# Side-chain changes in a minibinder for an HTH arsR-type protein

The target was a bacterial HTH arsR-type domain-containing protein.

Target sequence: MQMGQQMAGAITESASMASFATPEVRGLFEEWSRTVEEEIVGLLKNKGTSDPSEIAAKLKISEESALFFIGKMAREKKVKITGIMLKG

Starting binder: SKELVEKYKKEYKELKKGEKELEKEMEELGSEDKIIKVLFAVISHMLDRLEDIFKDDPDDLKRIEKRLDILKKFMTQLIKMVEEAKKKQ

Here is the predicted structure of the unmutated complex.
């Protein structure tokens, strides 16, 4: 049985696991979060705008992780979401 | 440099080997600890993505080094947790 239908599928390598964890494990996910967020900032400084698929491809992380970190950064006012489009 | 890339590829291979050994230990342990299982899945996923970096962006040495550093810390923590779980049996 896959664990939690791949809790990693919704989490991926993401920091949402920090909510379940000891301080040591939480620290690891926080370090990973900082690393990914710094890479996203770097990408955006070069390109101005991007999208979740491009961020995932360039950073070599899953799209689920990219969406998670973009959302987190938007809530923290580190990035601005300029558009959302329905998939046709 | 090419020497540094080969060093990092060797480190990647060692982590991959460690992943396989740890997977076997976890199966033998039979732990139902969700955190142990998730940490392993994250490590496995990060290793796969690091392989993609070697394939597509082998000259991005700073990113490779950083990903390896983080992976080593995750692996060390998982090993510690598996060892602690063995003691509680």

All structures and changes in binding described here were computed, not measured.

## 1. Mutant V38F

V38F made no appreciable difference to predicted binding. In the binder's second helix, V38 had touched only target M3, whereas phenylalanine reached target A10, E13, S14, M17 and F29. There was evidently room for a ring, but the wider contact brought no clear benefit. The starting design remained the current lead.

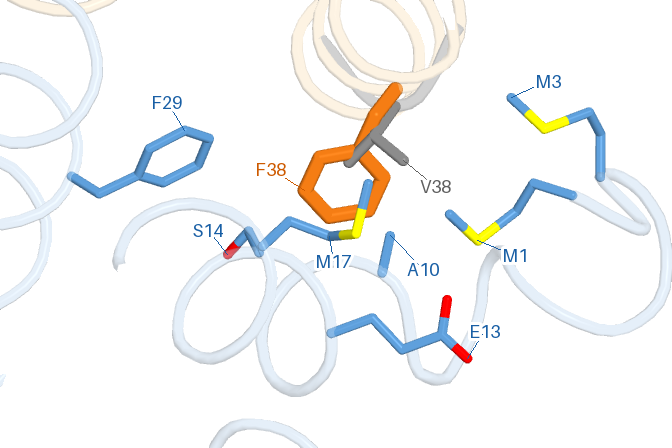
V38F beside target M3, A10, E13, S14, M17 and F29, with the old side chain in gray, the new one in orange and target residues in blue. Dashes in these pictures mark polar contacts in a single prediction; only those that persist from model to model count as bonds in the text.

## 2. Mutant D69H

Carrying D69H, the binder was predicted to attach about as firmly as before. D69, in the third helix, had placed a negative charge near target E31, and histidine only grazed that glutamate. Removing a like charge can help, but this repulsion was probably weak. The mutation was not kept.

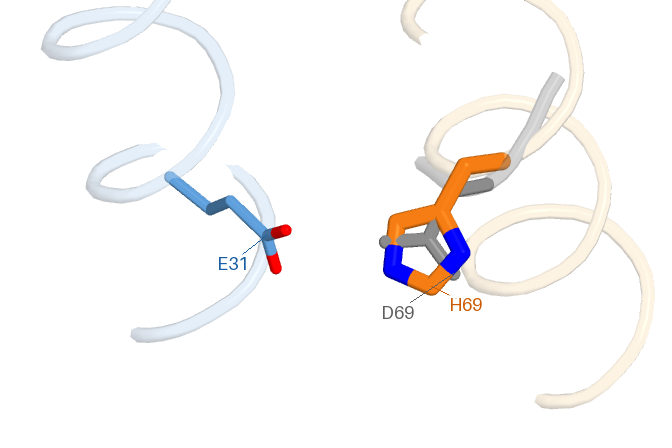
D69H beside target E31.

## 3. Mutant R63H, R67I

R63H with R67I registered as probably neutral for affinity. Both third-helix arginines had hydrogen-bonded to the target backbone in the K58–K60 stretch, and R67 had also lain against target W32 and formed a salt bridge with target E39. In the mutant, H63 hydrogen-bonded to E39, which I67 scarcely reached.

The binder settled differently, bringing its V38 against target F29 and its V42 against target W32. These hydrophobic contacts may have offset the lost polar ones. Neither mutation was retained.

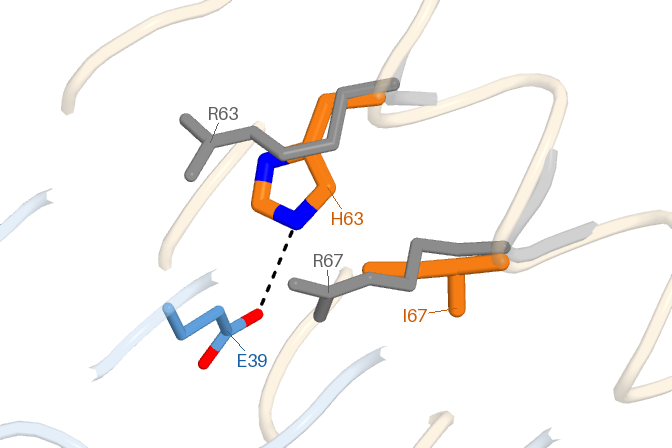
R63H and R67I near target E39, with the old binder superimposed on the new pose.

## 4. Mutant I35R, K66E

I35R and K66E together left predicted binding essentially unchanged. In the second helix, I35 had touched target F20 and V25, while its replacement lay against target M17. In the third, K66 had touched target T35, but glutamate found no lasting partner. The binder again moved its V38 and V42 toward target F29 and W32, perhaps compensating for the losses. The starting design stayed in place.

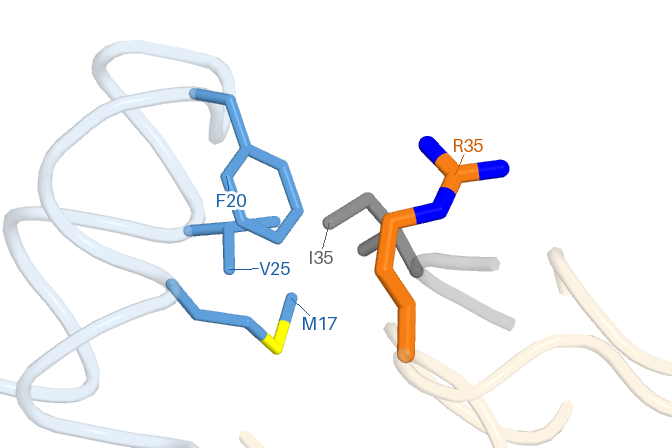
I35R with target M17, F20 and V25.

## 5. Mutant V42M, R67Y

With V42M and R67Y, the binder was expected to attach more firmly. V42, in the second helix, had touched only target F29, whereas methionine spanned both F29 and W32. Its long, flexible, nonpolar side chain is well suited to fitting against aromatic rings. Y67 gave up the arginine's salt bridge and backbone bonds, instead touching target T35 and hydrogen-bonding to target E39.

The binder also repositioned, adding contacts from its V38 to target F29 and from its L39 to target L28. A better hydrophobic fit was a plausible explanation, although this mutant could not apportion credit between the mutations. It became the current lead.

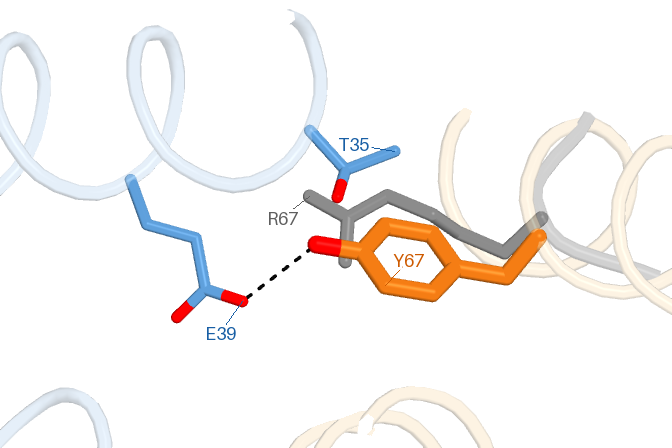
R67Y beside target T35 and E39, with the old binder superimposed on the new pose.

## 6. Mutant D52P, F74M

The prediction for D52P with F74M was little or no change in affinity. Proline, which tends to disrupt helices, removed the salt bridge from the binder's second helix to target K60. In the third helix, F74 had touched target L28 and W32, and methionine kept only L28. Other contacts came and went, suggesting that the interface could adjust to these losses. Neither mutation was carried forward.

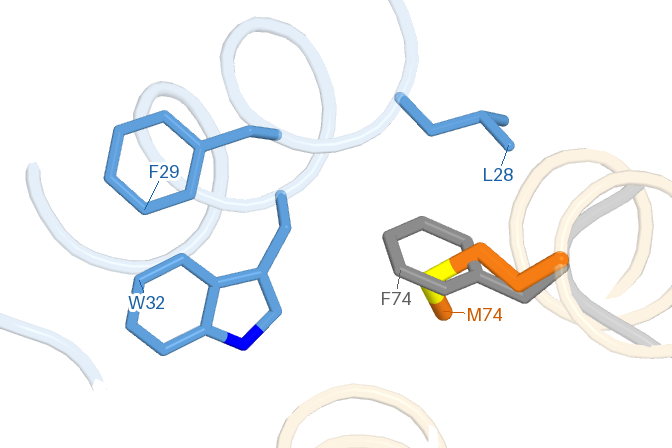
F74M with target L28, F29 and W32.

## 7. Mutant L39F

L39F made predicted binding weaker. Leucine in the second helix had fitted against target L28 and F29. Phenylalanine touched target V25 and L28 instead, losing F29, and binder I35 came away from target A21. Both side chains are hydrophobic, so the likely problem was shape, with the rigid ring fitting less well than the smaller, branched leucine. L39 was retained.

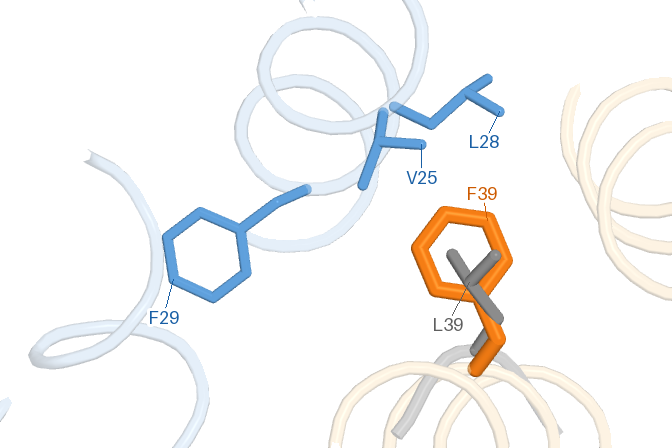
L39F with target V25, L28 and F29.

## 8. Mutant F74W

Carrying F74W, the binder was predicted to attach far less firmly. Tryptophan preserved the contacts with target L28 and W32 and even added a hydrogen bond to target E31, although binder I35 lost target A21. These contacts did not explain so large a decline. Since methionine had been tolerated here in mutant 6, the bulky double ring may have crowded the interface. The mutation was discarded.

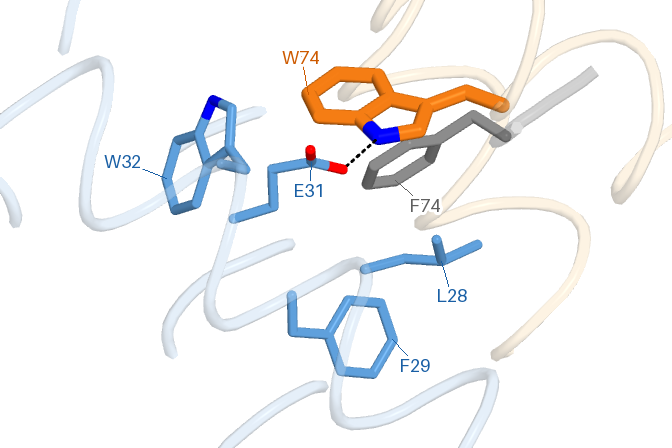
F74W with target L28, F29, E31 and W32.

## 9. Mutant R49Y

R49Y pointed to a likely loss of affinity. In the current lead, this second-helix arginine formed a salt bridge with target E39 and a hydrogen bond to the backbone of target K58. Tyrosine hydrogen-bonded to E39 and touched target L59 and K60, but made neither original interaction. The bond between binder H45 and target W32 also disappeared. These losses seemingly outweighed the removal of a positive charge near K60, and R49 stayed.

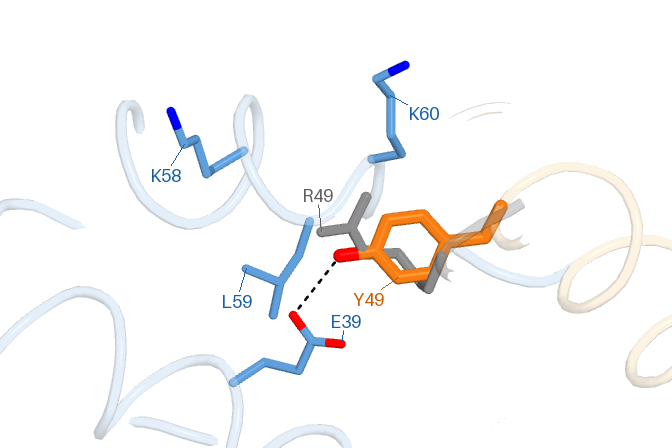
R49Y with target E39, K58, L59 and K60.

## 10. Mutant H45N

H45N made predicted binding stronger. From the second helix, histidine had touched target M7 and I61 and hydrogen-bonded to target W32 and the backbone of target L59. Asparagine kept both bonds, added another to the backbone of target K60, and lay against M7 and W32. Its compact amide can both donate and accept hydrogen bonds, which probably suited this cluster of partners.

Nearby, binder R49 traded its links to target E39 and K58 for a hydrogen bond to target T35, and its charge was no longer close to K60. This mutant became the current lead.

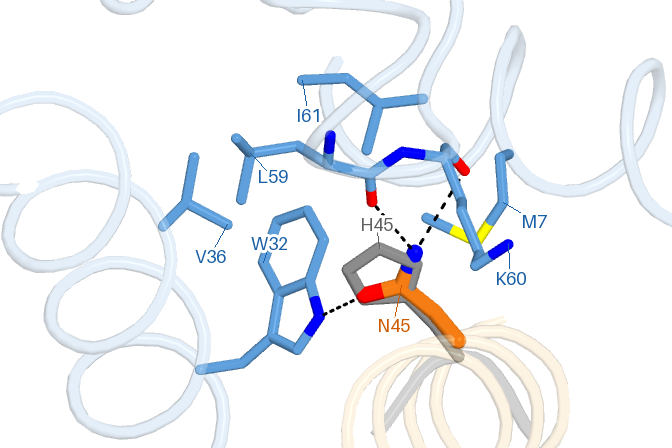
H45N with target M7, W32, L59, K60 and I61.

## 11. Mutant V38A

With V38A, the binder was expected to hold with about equal firmness. Valine had by now come to touch target E13, M17 and F29, while alanine only brushed target S14. Neither enlarging this side chain in mutant 1 nor shrinking it here mattered much, suggesting that its contacts contributed little. Valine was kept.

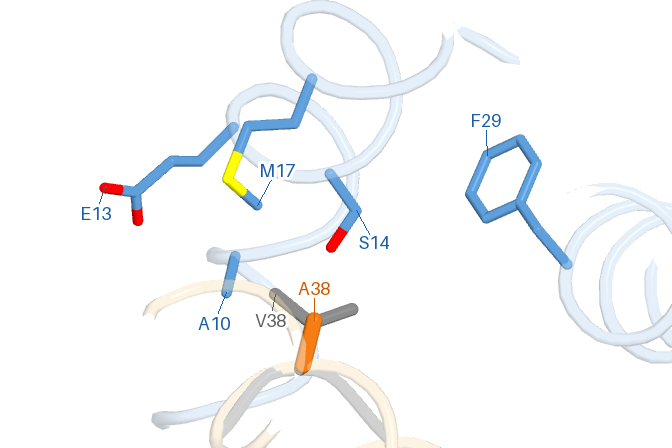
V38A with target E13, S14, M17 and F29.

## 12. Mutant K37L, Q77M

K37L with Q77M appeared neutral for predicted affinity. K37, in the second helix, had no persistent partner, and leucine just reached target M3. Q77, in the third, had touched target V25 and L28, while methionine touched only L28. The extra hydrophobicity thus produced almost no new contact, and neither mutation was adopted.

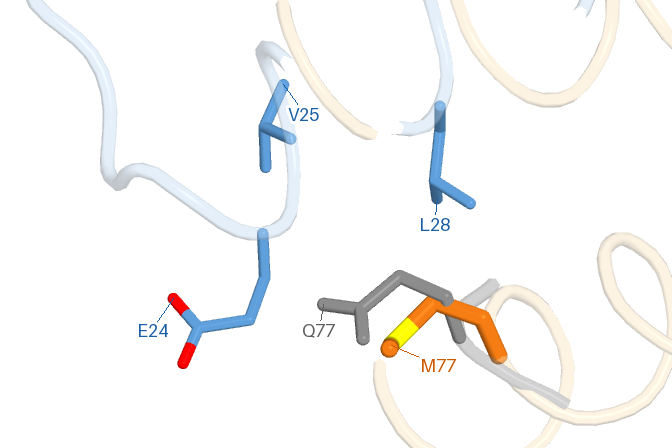
Q77M with target E24, V25 and L28.

## 13. Mutant K37L, Y67R

K37L combined with Y67R made predicted binding weaker. L37 only skimmed target M7. The restored R67 regained its salt bridge with target E39 and its bonds to the backbone of target L59 and K60, but the binder moved. Its V38, L39 and M42 lost target F29, L28 and W32, respectively. Because K37L had been tolerated in mutant 12, arginine was the likelier cause. The current lead was unchanged.

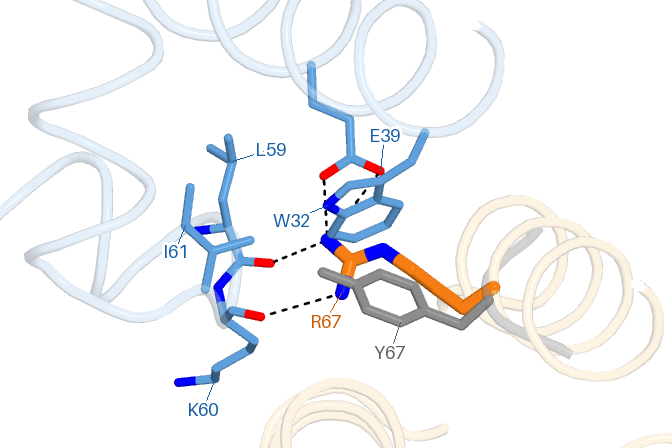
Y67R with target W32, E39, L59 and K60, the old binder superimposed on the new pose.

## 14. Mutant Q77M

Carrying Q77M alone, the binder was predicted to attach about as firmly as the current lead. Methionine kept the glutamine's contacts with target V25 and L28 and added target E24, while binder I70 lost target E31. The site seemed to accept a polar or nonpolar side chain of similar length. Q77 remained.

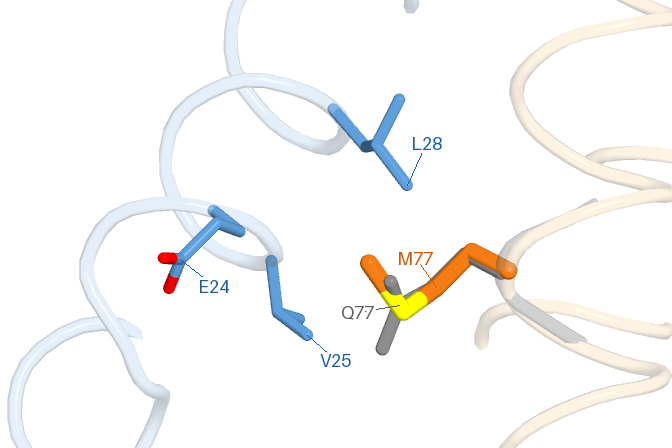
Q77M with target E24, V25 and L28.

## 15. Mutant M26I

M26I was judged unlikely to alter affinity. Neither residue at this first-helix position made sustained contact with the target, so the exchange had no direct way to improve the interface. It was not carried forward.

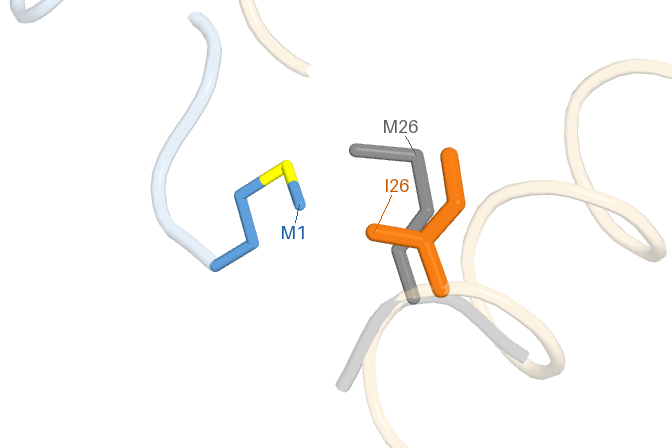
M26I with target M1.

## 16. Mutant I35V, R49V

I35V together with R49V made predicted binding weaker. Binder position 35 exchanged target A21 for M17 and V25. V49 touched target K60 but lost the arginine's contact with target L59 and its hydrogen bond to target T35. The bond from binder N45 to target W32 also broke.

The two mutations could not be separated. However, mutant 9 had likewise lost the bond between binder position 45 and W32, suggesting that R49 helped support this polar network. Neither change was kept.

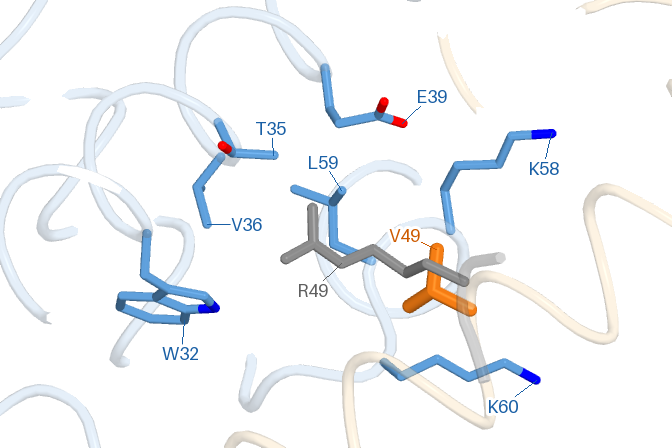
R49V with target W32, T35, L59 and K60.

## 17. Mutant Y67R

With Y67R alone, the binder was expected to attach less firmly. Arginine replaced the tyrosine's hydrogen bond to target E39 with a salt bridge and also reached target W32 and the backbone of target L59. Yet the binder shifted much as in mutant 13, its V38 and L39 leaving target F29 and L28, and N45 lost its bond to W32.

This mutant isolated the advantage of tyrosine over arginine. Arginine's attractive local contacts apparently favored a placement that served the rest of the interface less well. Y67 was retained.

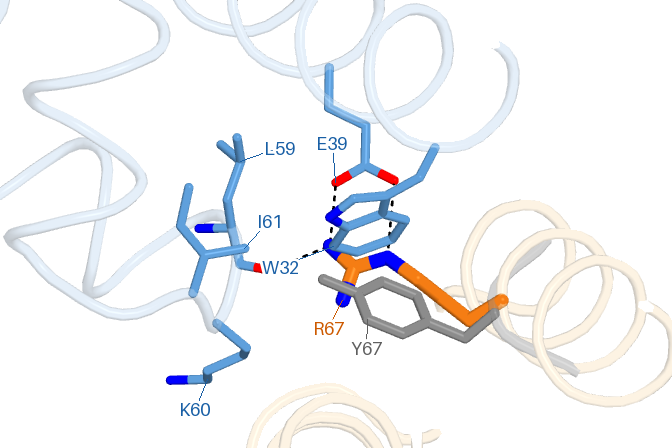
Y67R with target W32, E39 and L59, the old binder superimposed on the new pose.

## 18. Mutant R63K

R63K came out as probably neutral for affinity. Lysine kept the positive charge but lost the salt bridge to target E39, making only glancing contact. Binder R49 formed a bridge to E39 instead, which may have compensated. The current lead stood.

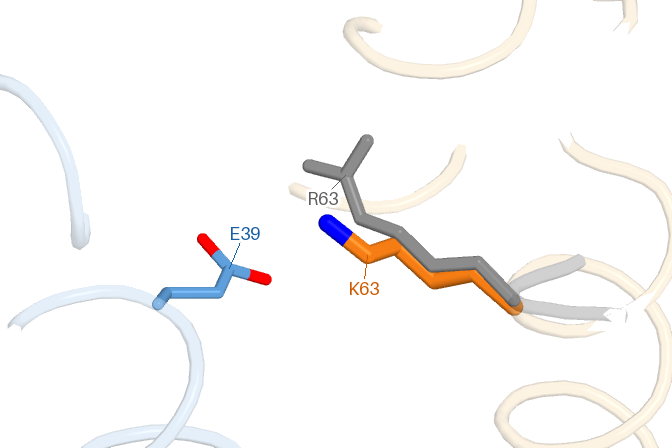
R63K beside target E39.

## 19. Mutant N45E

N45E made predicted binding much weaker. Glutamate kept only the contact with target M7, losing the hydrogen bonds to target W32 and the backbone of target L59 and K60. Unlike asparagine or histidine, a charged glutamate side chain cannot donate hydrogen bonds, and it is costly to shield from water without partners. Both properties probably counted against it, and N45 was kept.

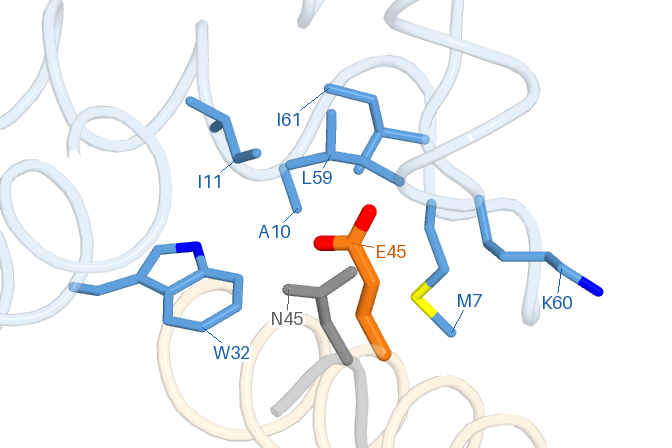
N45E with target M7, W32, L59 and K60.

## The final design

The best design was mutant 10, which carried V42M, H45N and R67Y. It was predicted to bind far better than the starting design, with a confidently modelled interface.

Final binder: SKELVEKYKKEYKELKKGEKELEKEMEELGSEDKIIKVLFAMISNMLDRLEDIFKDDPDDLKRIEKYLDILKKFMTQLIKMVEEAKKKQ

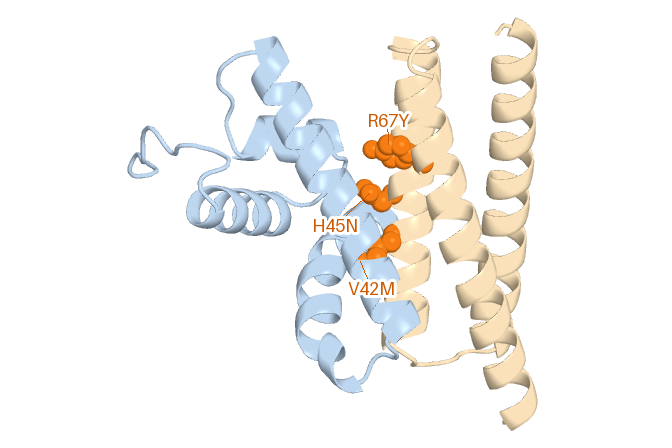
The final complex, with the target in pale blue, the binder in pale orange and the side chains that differ from the start as orange spheres.

## What the predictions favored

The predictions favored a closely fitted hydrophobic surface against target L28, F29 and W32, supplied by binder L39, M42, M46 and F74. Of these, M42 was never tested alone and M46 was never varied. Extra bulk was best avoided, as shown by phenylalanine at 39 and especially tryptophan at 74.

Beside this surface, binder position 45 did best with a compact, neutral side chain able to hydrogen-bond to target W32 and the L59–K60 backbone, and did very poorly with glutamate. Near target E39, the predictions preferred arginine at binder position 49 and tyrosine over arginine at 67. Binder positions 26, 37, 38, 63, 69 and 77 tolerated the changes tried. An added contact or salt bridge was no guarantee of better predicted binding, particularly when it came at the expense of the hydrophobic fit or the hydrogen bonds around position 45.